# Editing a minibinder against TdfR

The target was TdfR, a helix-turn-helix transcriptional regulator from Enterobacteriaceae; the sequence used may cover only one domain. Its binding site spanned a helical surface and adjoining loops and strands. All structures and binding outcomes here were computed, not measured.

Target sequence: MNLSITDDITFRKLTIFMTFMEKGNIARTAEALDISGVSVHRALHTLEENVRCPLFVHKGRNLIAQPAAWTLLEYSRK

Starting binder, 85 residues: SKEIEELVKELKKLREELKEAVKERLKKGKRIPEYILNAARDDGFFQQFLDLVKEGREKGYDEEVKEAIEEEMESFKRAIKELEN

The predicted pose of the binder on its target:
Amino acid sequence: MNLSITDDITFRKLTIFMTFMEKGNIARTAEALDISGVSVHRALHTLEENVRCPLFVHKGRNLIAQPAAWTLLEYSRK
Amino acid sequence: SKEIEELVKELKKLREELKEAVKERLKKGKRIPEYILNAARDDGFFQQFLDLVKEGREKGYDEEVKEAIEEEMESFKRAIKELEN
């Protein structure tokens, strides 16, 4: 996994990601941050592109965090 | 709004172009980065995005919806360009 974060990742997108990892789903994340669910979904997809590694996969109505997402979360807390 | 409907139409077209670019690259026996392959093949992830676009429009988040669609389109365009190498 490439963890070299470019200028394309903003503080806002990381905040959305960290909140999603805490809240567990898009709807609760959107409510917590007072933004749309589509903005949450988009931020997660943008992070995958920027780290060039899958962070989430679809399973039914859920997004399932992949190993790279847990690694990114650990780095973002520092 | 009608702008968002046209953007969704273009987004779907770009995703089909990405799928075709993946298909062509596989025919050449060339490697595809996993995050691009997932973007092209995870129809459920894309449908979740489209469902959230509809929900955001219904809740009055039109500007956020427009921005999200435009960013997704740019992601697909970048992925297509990357596969051309």

In the starting model, binder helix 2 lay against target Arg52, Cys53 and Pro54. Helix 3 set Phe45, Phe49 and Leu52 around target His41, while helix 4 brought Glu71 and Glu72 to target Arg42. Each variant was made from the running best, initially this binder.

## Ala21Lys and Gln48Met

The binder bearing Ala21Lys and Gln48Met was predicted to engage the target about as tightly as the running best, and was not kept. Binder position 21 made no lasting target contact with either side chain. Met48 lay against target His58 and Leu63 as glutamine had, suggesting that the amide was dispensable. Binder Glu72 lost its salt bridge to target Arg42 without evident net cost.

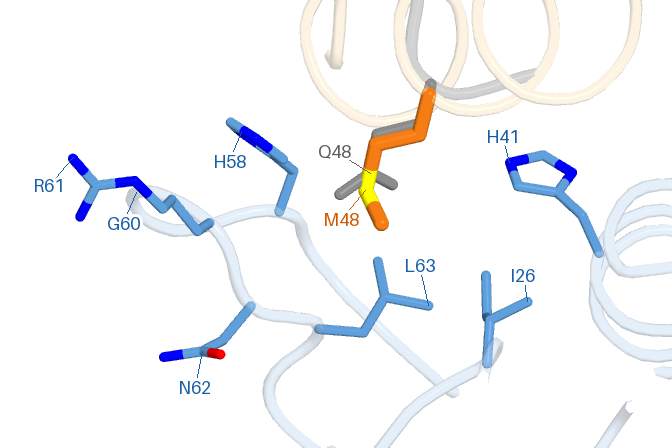
Gln48Met is shown with the old side chain in gray, the new in orange, and target residues including His58 and Leu63 in blue. Dashes in these pictures mark polar contacts in a single prediction; the text follows the consensus of the predictions, so the two can differ.

## Gln48Gly and Glu72Asp

Versus the running best, the Gln48Gly and Glu72Asp variant was predicted to bind worse. Glycine, lacking a side chain, gave up the packing against target His58 and Leu63. The shorter Asp72 kept a hydrogen bond to target His45 but no longer reached target Arg42. Either shortening could have contributed.

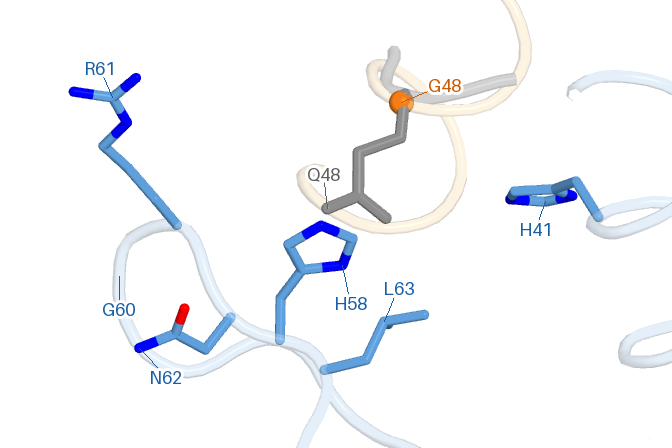
Gln48Gly is shown with target His41, His58 and Leu63.

## Leu52Lys and Arg78Tyr

The Leu52Lys and Arg78Tyr variant's computed affinity was lower than that of the running best. Binder Leu52 had nestled among target Ile26, Gly37, Val38 and His41, a largely nonpolar patch probably unsuited to a charge. The binder docked differently, with Lys52 meeting target Ile5 and the backbone of target Asp34. Tyr78 exchanged arginine's salt bridge to target Glu49 for contacts with target His41, Arg42 and His45.

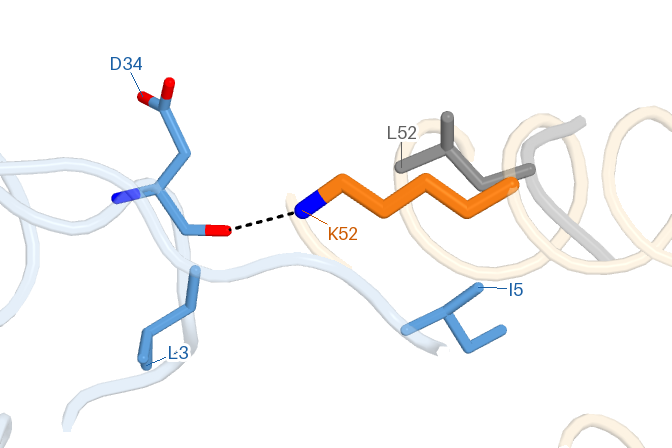
Leu52Lys is shown with target Leu3, Ile5 and Asp34, the old binder overlaid on the new pose.

## Phe49Ile and Glu64Arg

The Phe49Ile and Glu64Arg variant's predicted binding fell far short of the running best. No reliable complex emerged, leaving only the old contacts as clues. Binder Phe49 had covered target Val38 and His41, and Glu64 had hydrogen-bonded to target Ser36 and Ser39. Isoleucine offers less surface than phenylalanine, and arginine cannot accept hydrogen bonds as glutamate does, so both edits may have hurt.

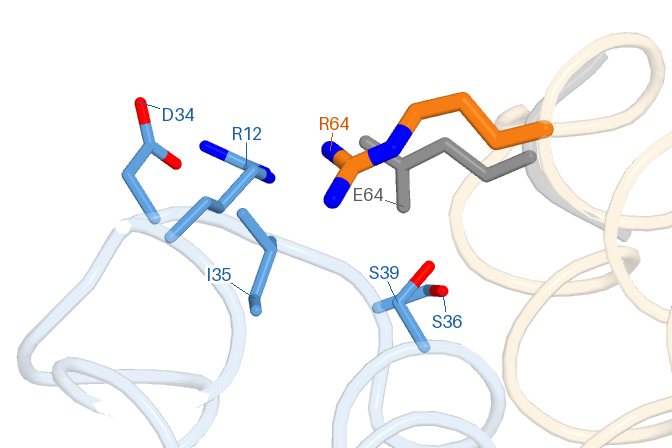
Glu64Arg is overlaid on the earlier pose, with target Arg12, Ser36 and Ser39.

## Ala39Met and Tyr61Arg

The binder bearing Ala39Met and Tyr61Arg was predicted to engage the target more tightly than the running best, and both edits were carried forward. Binder Ala39 had only grazed target His45, whereas the longer methionine packed against it. In a binder loop, Tyr61 had rested on target Ser36. Arginine kept that contact, added target Ile35, and formed a salt bridge with target Asp34 and a hydrogen bond to its backbone. Fuller packing, charge pairing or both could explain the gain.

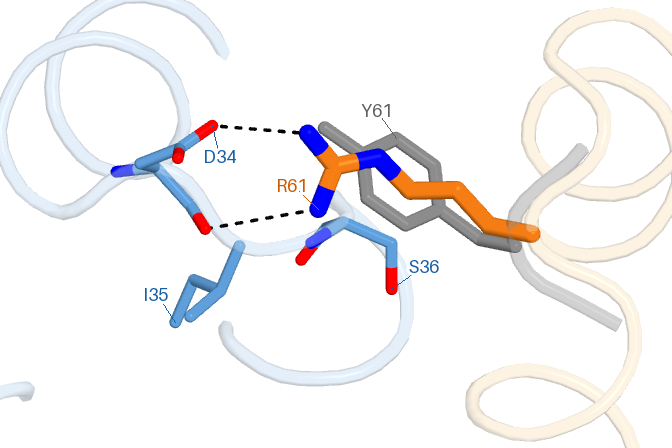
Tyr61Arg is shown with target Asp34, Ile35 and Ser36.

## Leu52Lys and Arg78Ile

Versus the running best, the Leu52Lys and Arg78Ile variant was predicted to bind far worse. It could not be placed on the target with confidence. Lysine again replaced the leucine seated against target Ile26 and Val38, and isoleucine could not reproduce binder Arg78's salt bridge to target Glu49. Their effects could not be separated.

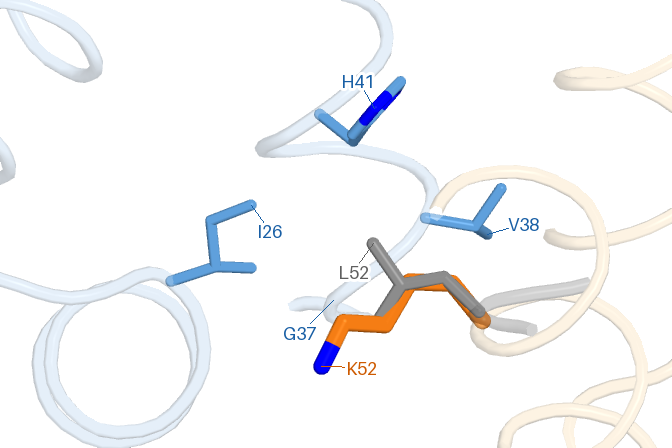
Leu52Lys is shown with target Ile26, Gly37, Val38 and His41.

## Asp42Gln and Phe49Asn

The Asp42Gln and Phe49Asn variant's modelled affinity was lower than that of the running best. Binder loop residue Asp42 had hydrogen-bonded to the backbone of target His58, which glutamine merely brushed. Asn49 still touched target His41 but lost target Val38, plausibly because a small polar group covers valine poorly. New contacts from neighboring binder residues apparently did not compensate.

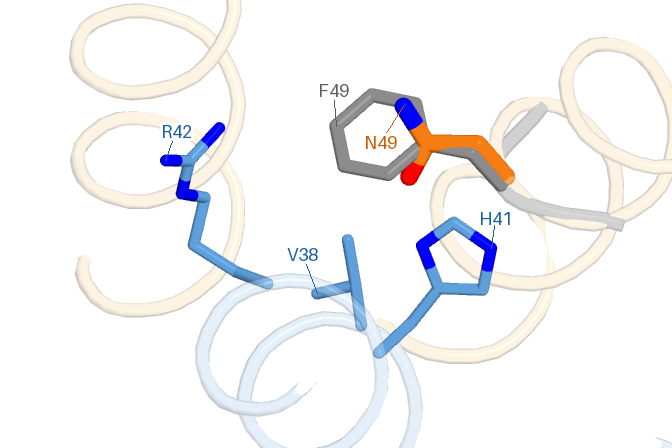
Phe49Asn is shown with target Val38, His41 and Arg42.

## Leu52Phe and Glu72Ser

The Leu52Phe and Glu72Ser variant greatly underperformed the running best in predicted binding. Its docking was uncertain. A rigid ring may have been too bulky for leucine's place beside target Gly37 and Val38, while serine removed the carboxylate that had engaged target Arg42 and His45.

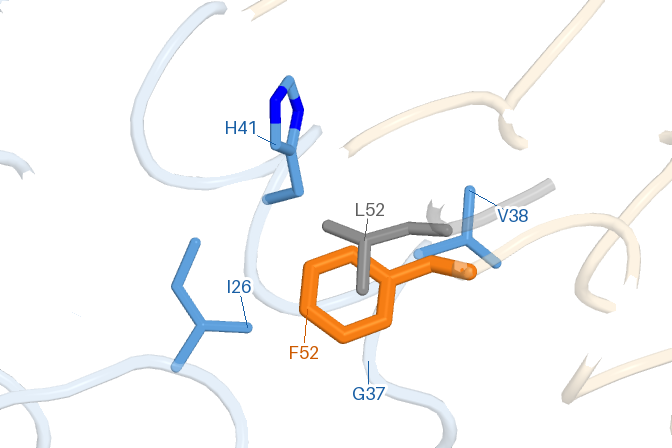
Leu52Phe is shown with target Ile26, Gly37, Val38 and His41.

## Ala68Leu and Glu72Ser

The binder bearing Ala68Leu and Glu72Ser was expected to engage the target far less tightly than the running best. No dependable arrangement was found. Binder Ala68 had sat against target Val38 and Arg42, where leucine might push helix 4 away. Because the previous variant also carried Glu72Ser, that edit could instead underlie both losses.

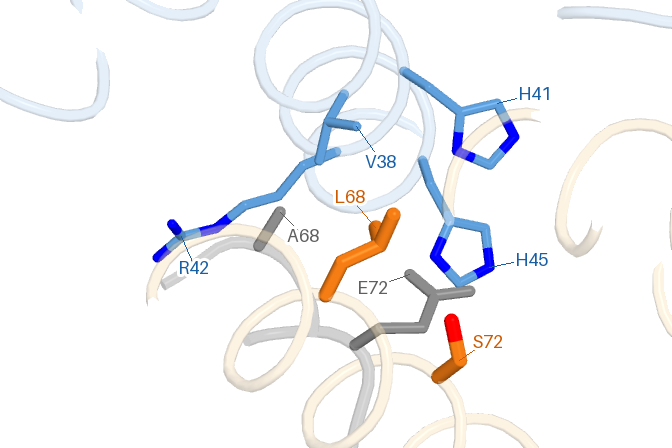
Ala68Leu and Glu72Ser are shown with target Val38, His41, Arg42 and His45.

## Phe45Arg and Gln48Leu

Versus the running best, the Phe45Arg and Gln48Leu variant was predicted to bind better, and both edits were carried forward. Binder Phe45 had lain against target His41, His45 and Leu63. Arginine, a long chain with a charged tip, packed against target His41, His58 and Leu63, hydrogen-bonded to target His41 and the Phe56 backbone, and formed a salt bridge with target Glu48.

Leu48 kept glutamine's packing partners and added target His41 and Arg61. That target arginine also gained salt bridges to binder Asp51 and Glu55. Neither edit could be credited alone.

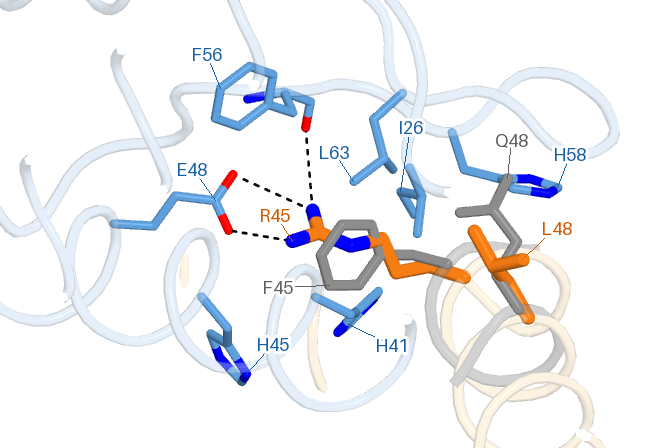
Phe45Arg and Gln48Leu are shown with target His41, Glu48, Phe56, His58 and Leu63.

## Arg45Tyr and Arg61Lys

The Arg45Tyr and Arg61Lys variant's computed affinity was far lower than that of the running best. Tyr45 retained some packing but offered target Glu48 a hydrogen bond in place of a salt bridge. Lys61, although still positive, lost target Asp34 and only skimmed target Ser36, suggesting that arginine's reach and hydrogen-bonding geometry mattered there.

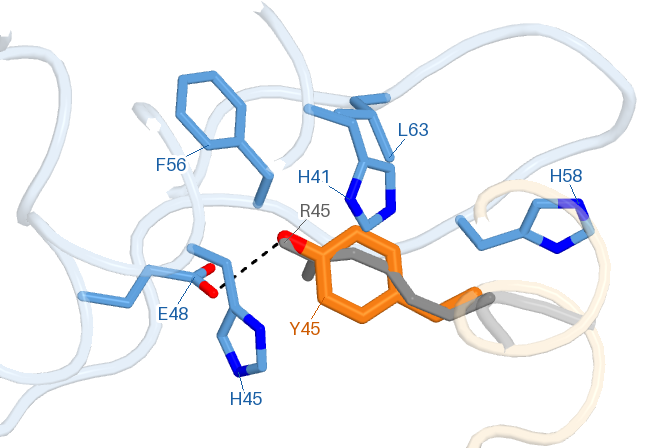
Arg45Tyr is shown with target His41, Glu48 and Leu63.

## Met39Asn and Glu72Trp

The Met39Asn and Glu72Trp variant's predicted binding fell far below that of the running best. Both new side chains packed against and hydrogen-bonded to target His45, but tryptophan gave up glutamate's salt bridge to target Arg42. Binder Glu71 also lost one to target Lys13. Weaker charge pairing may have outweighed the added contacts.

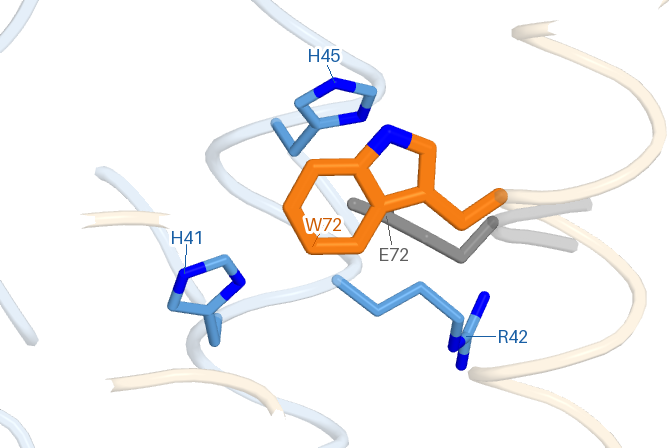
Glu72Trp is shown with target His41, Arg42 and His45.

## Ala68Tyr and Arg78His

The binder bearing Ala68Tyr and Arg78His was predicted to engage the target far less tightly than the running best. Tyr68 kept alanine's partners and added target His41, while His78 lost the salt bridge to target Glu49. The binder shifted, possibly to accommodate the ring, and its helix 2 lost contacts with target Glu49, Arg52 and Pro54.

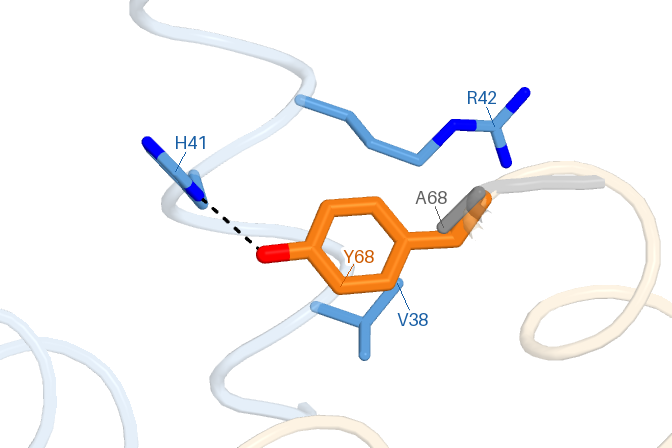
Ala68Tyr is shown with target Val38, His41 and Arg42, the old binder overlaid on the new pose.

## Asp42Glu and Leu52Lys

Versus the running best, the Asp42Glu and Leu52Lys variant was computed to bind far worse. It yielded no trustworthy complex. Binder Asp42 by then had only marginal contact with target His58, so replacing the well-packed Leu52 with a charge seemed the likelier cause, though it was not isolated.

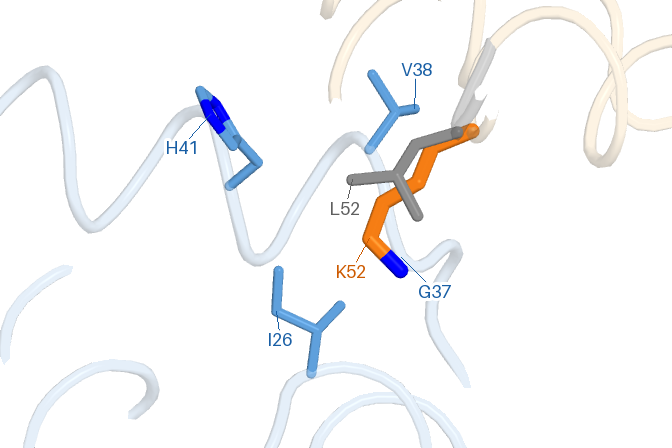
Leu52Lys is overlaid on the earlier pose, with target Ile26, Gly37, Val38 and His41.

## Arg45Met and Glu72Arg

The Arg45Met and Glu72Arg variant's modelled affinity was far lower than that of the running best. Met45 preserved packing against target His41, His58 and Leu63 but could not pair with target Glu48. Arg72 rested on target His45 without glutamate's polar bonds, and its charge may have repelled target Arg42. Binder Leu48 and Asp51 also lost contacts.

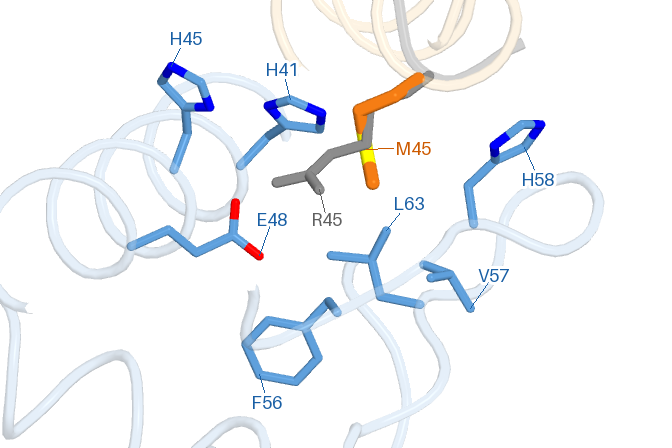
Arg45Met is shown with target His41, Glu48, Val57, His58 and Leu63.

## Glu34Lys and Gly44Pro

The Glu34Lys and Gly44Pro variant's predicted binding roughly paralleled the running best, and it was not kept. Lys34 leaned on target Pro54 as glutamate had, suggesting that charge mattered little there. Pro44, like glycine, scarcely met target His58. Binder Arg45 lost contacts with target His41 and Phe56, and the contacts did not explain why this cost so little.

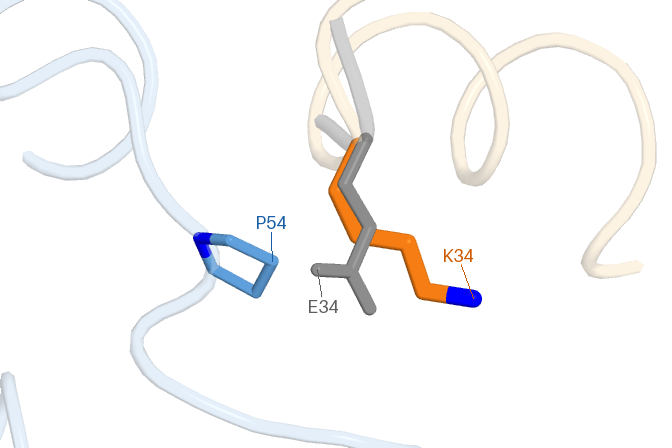
Glu34Lys is shown with target Pro54.

## Ala68Trp and Glu71Gln

The binder bearing Ala68Trp and Glu71Gln was predicted to engage the target far less tightly than the running best. Its position on the target remained unresolved. Tryptophan probably crowded target Val38 and Arg42, and neutral glutamine could not maintain binder Glu71's salt bridges to target Lys13 and Arg42.

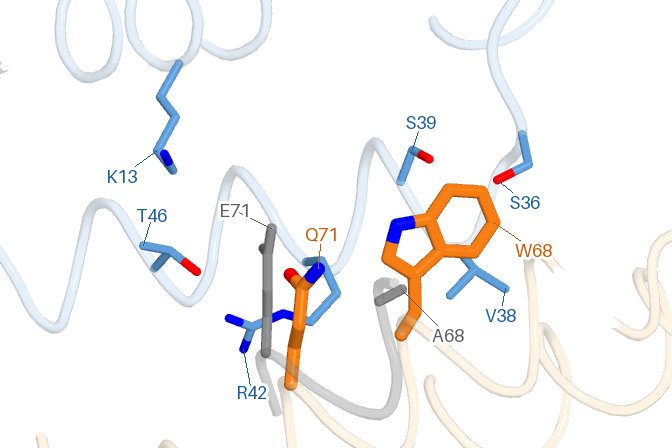
Ala68Trp and Glu71Gln are shown with target Lys13, Val38 and Arg42.

## Ala39Met, Phe45Arg, Gln48Leu and Tyr61Arg together

The overall best carried Ala39Met, Phe45Arg, Gln48Leu and Tyr61Arg. It was predicted to bind far better than the starting binder, with a confidently modelled interface.

Final binder: SKEIEELVKELKKLREELKEAVKERLKKGKRIPEYILNMARDDGRFQLFLDLVKEGREKGRDEEVKEAIEEEMESFKRAIKELEN

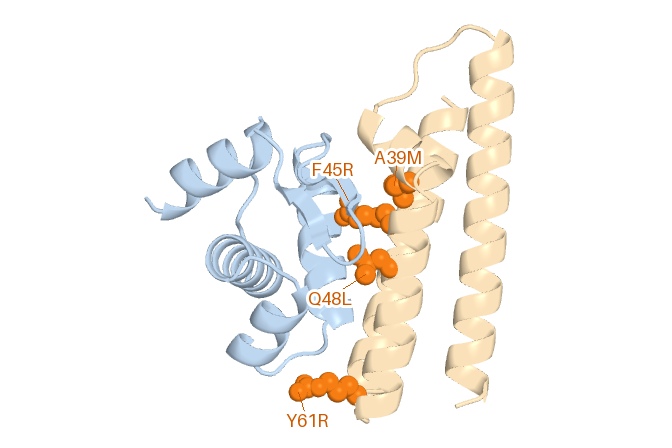
The final complex is shown with the target in pale blue, the binder in pale orange, and the changed side chains as orange spheres.

The predictions favored a nonpolar center: binder Leu48, Phe49 and Leu52 over target Ile26, Val38, His41 and Leu63, Met39 against target His45, and a small Ala68 beside target Val38 and Arg42.

Around it, they favored long side chains of complementary charge. Binder Arg45 and Arg61 reached target Glu48 and Asp34, respectively, while also packing. Binder Glu71 and Glu72 met target Arg42, binder Asp51 and Glu55 met target Arg61, and binder Arg78 met target Glu49. Binder Glu64 supplied hydrogen-bond acceptors for target Ser36 and Ser39.

Since edits came in pairs, individual preferences remained inferences. On the binder, the predictions argued against lysine or an aromatic ring at 52, bulk at 68, glycine at 48, smaller residues at 49, and replacing the glutamates at 64, 71 and 72 or the arginines at 45, 61 and 78.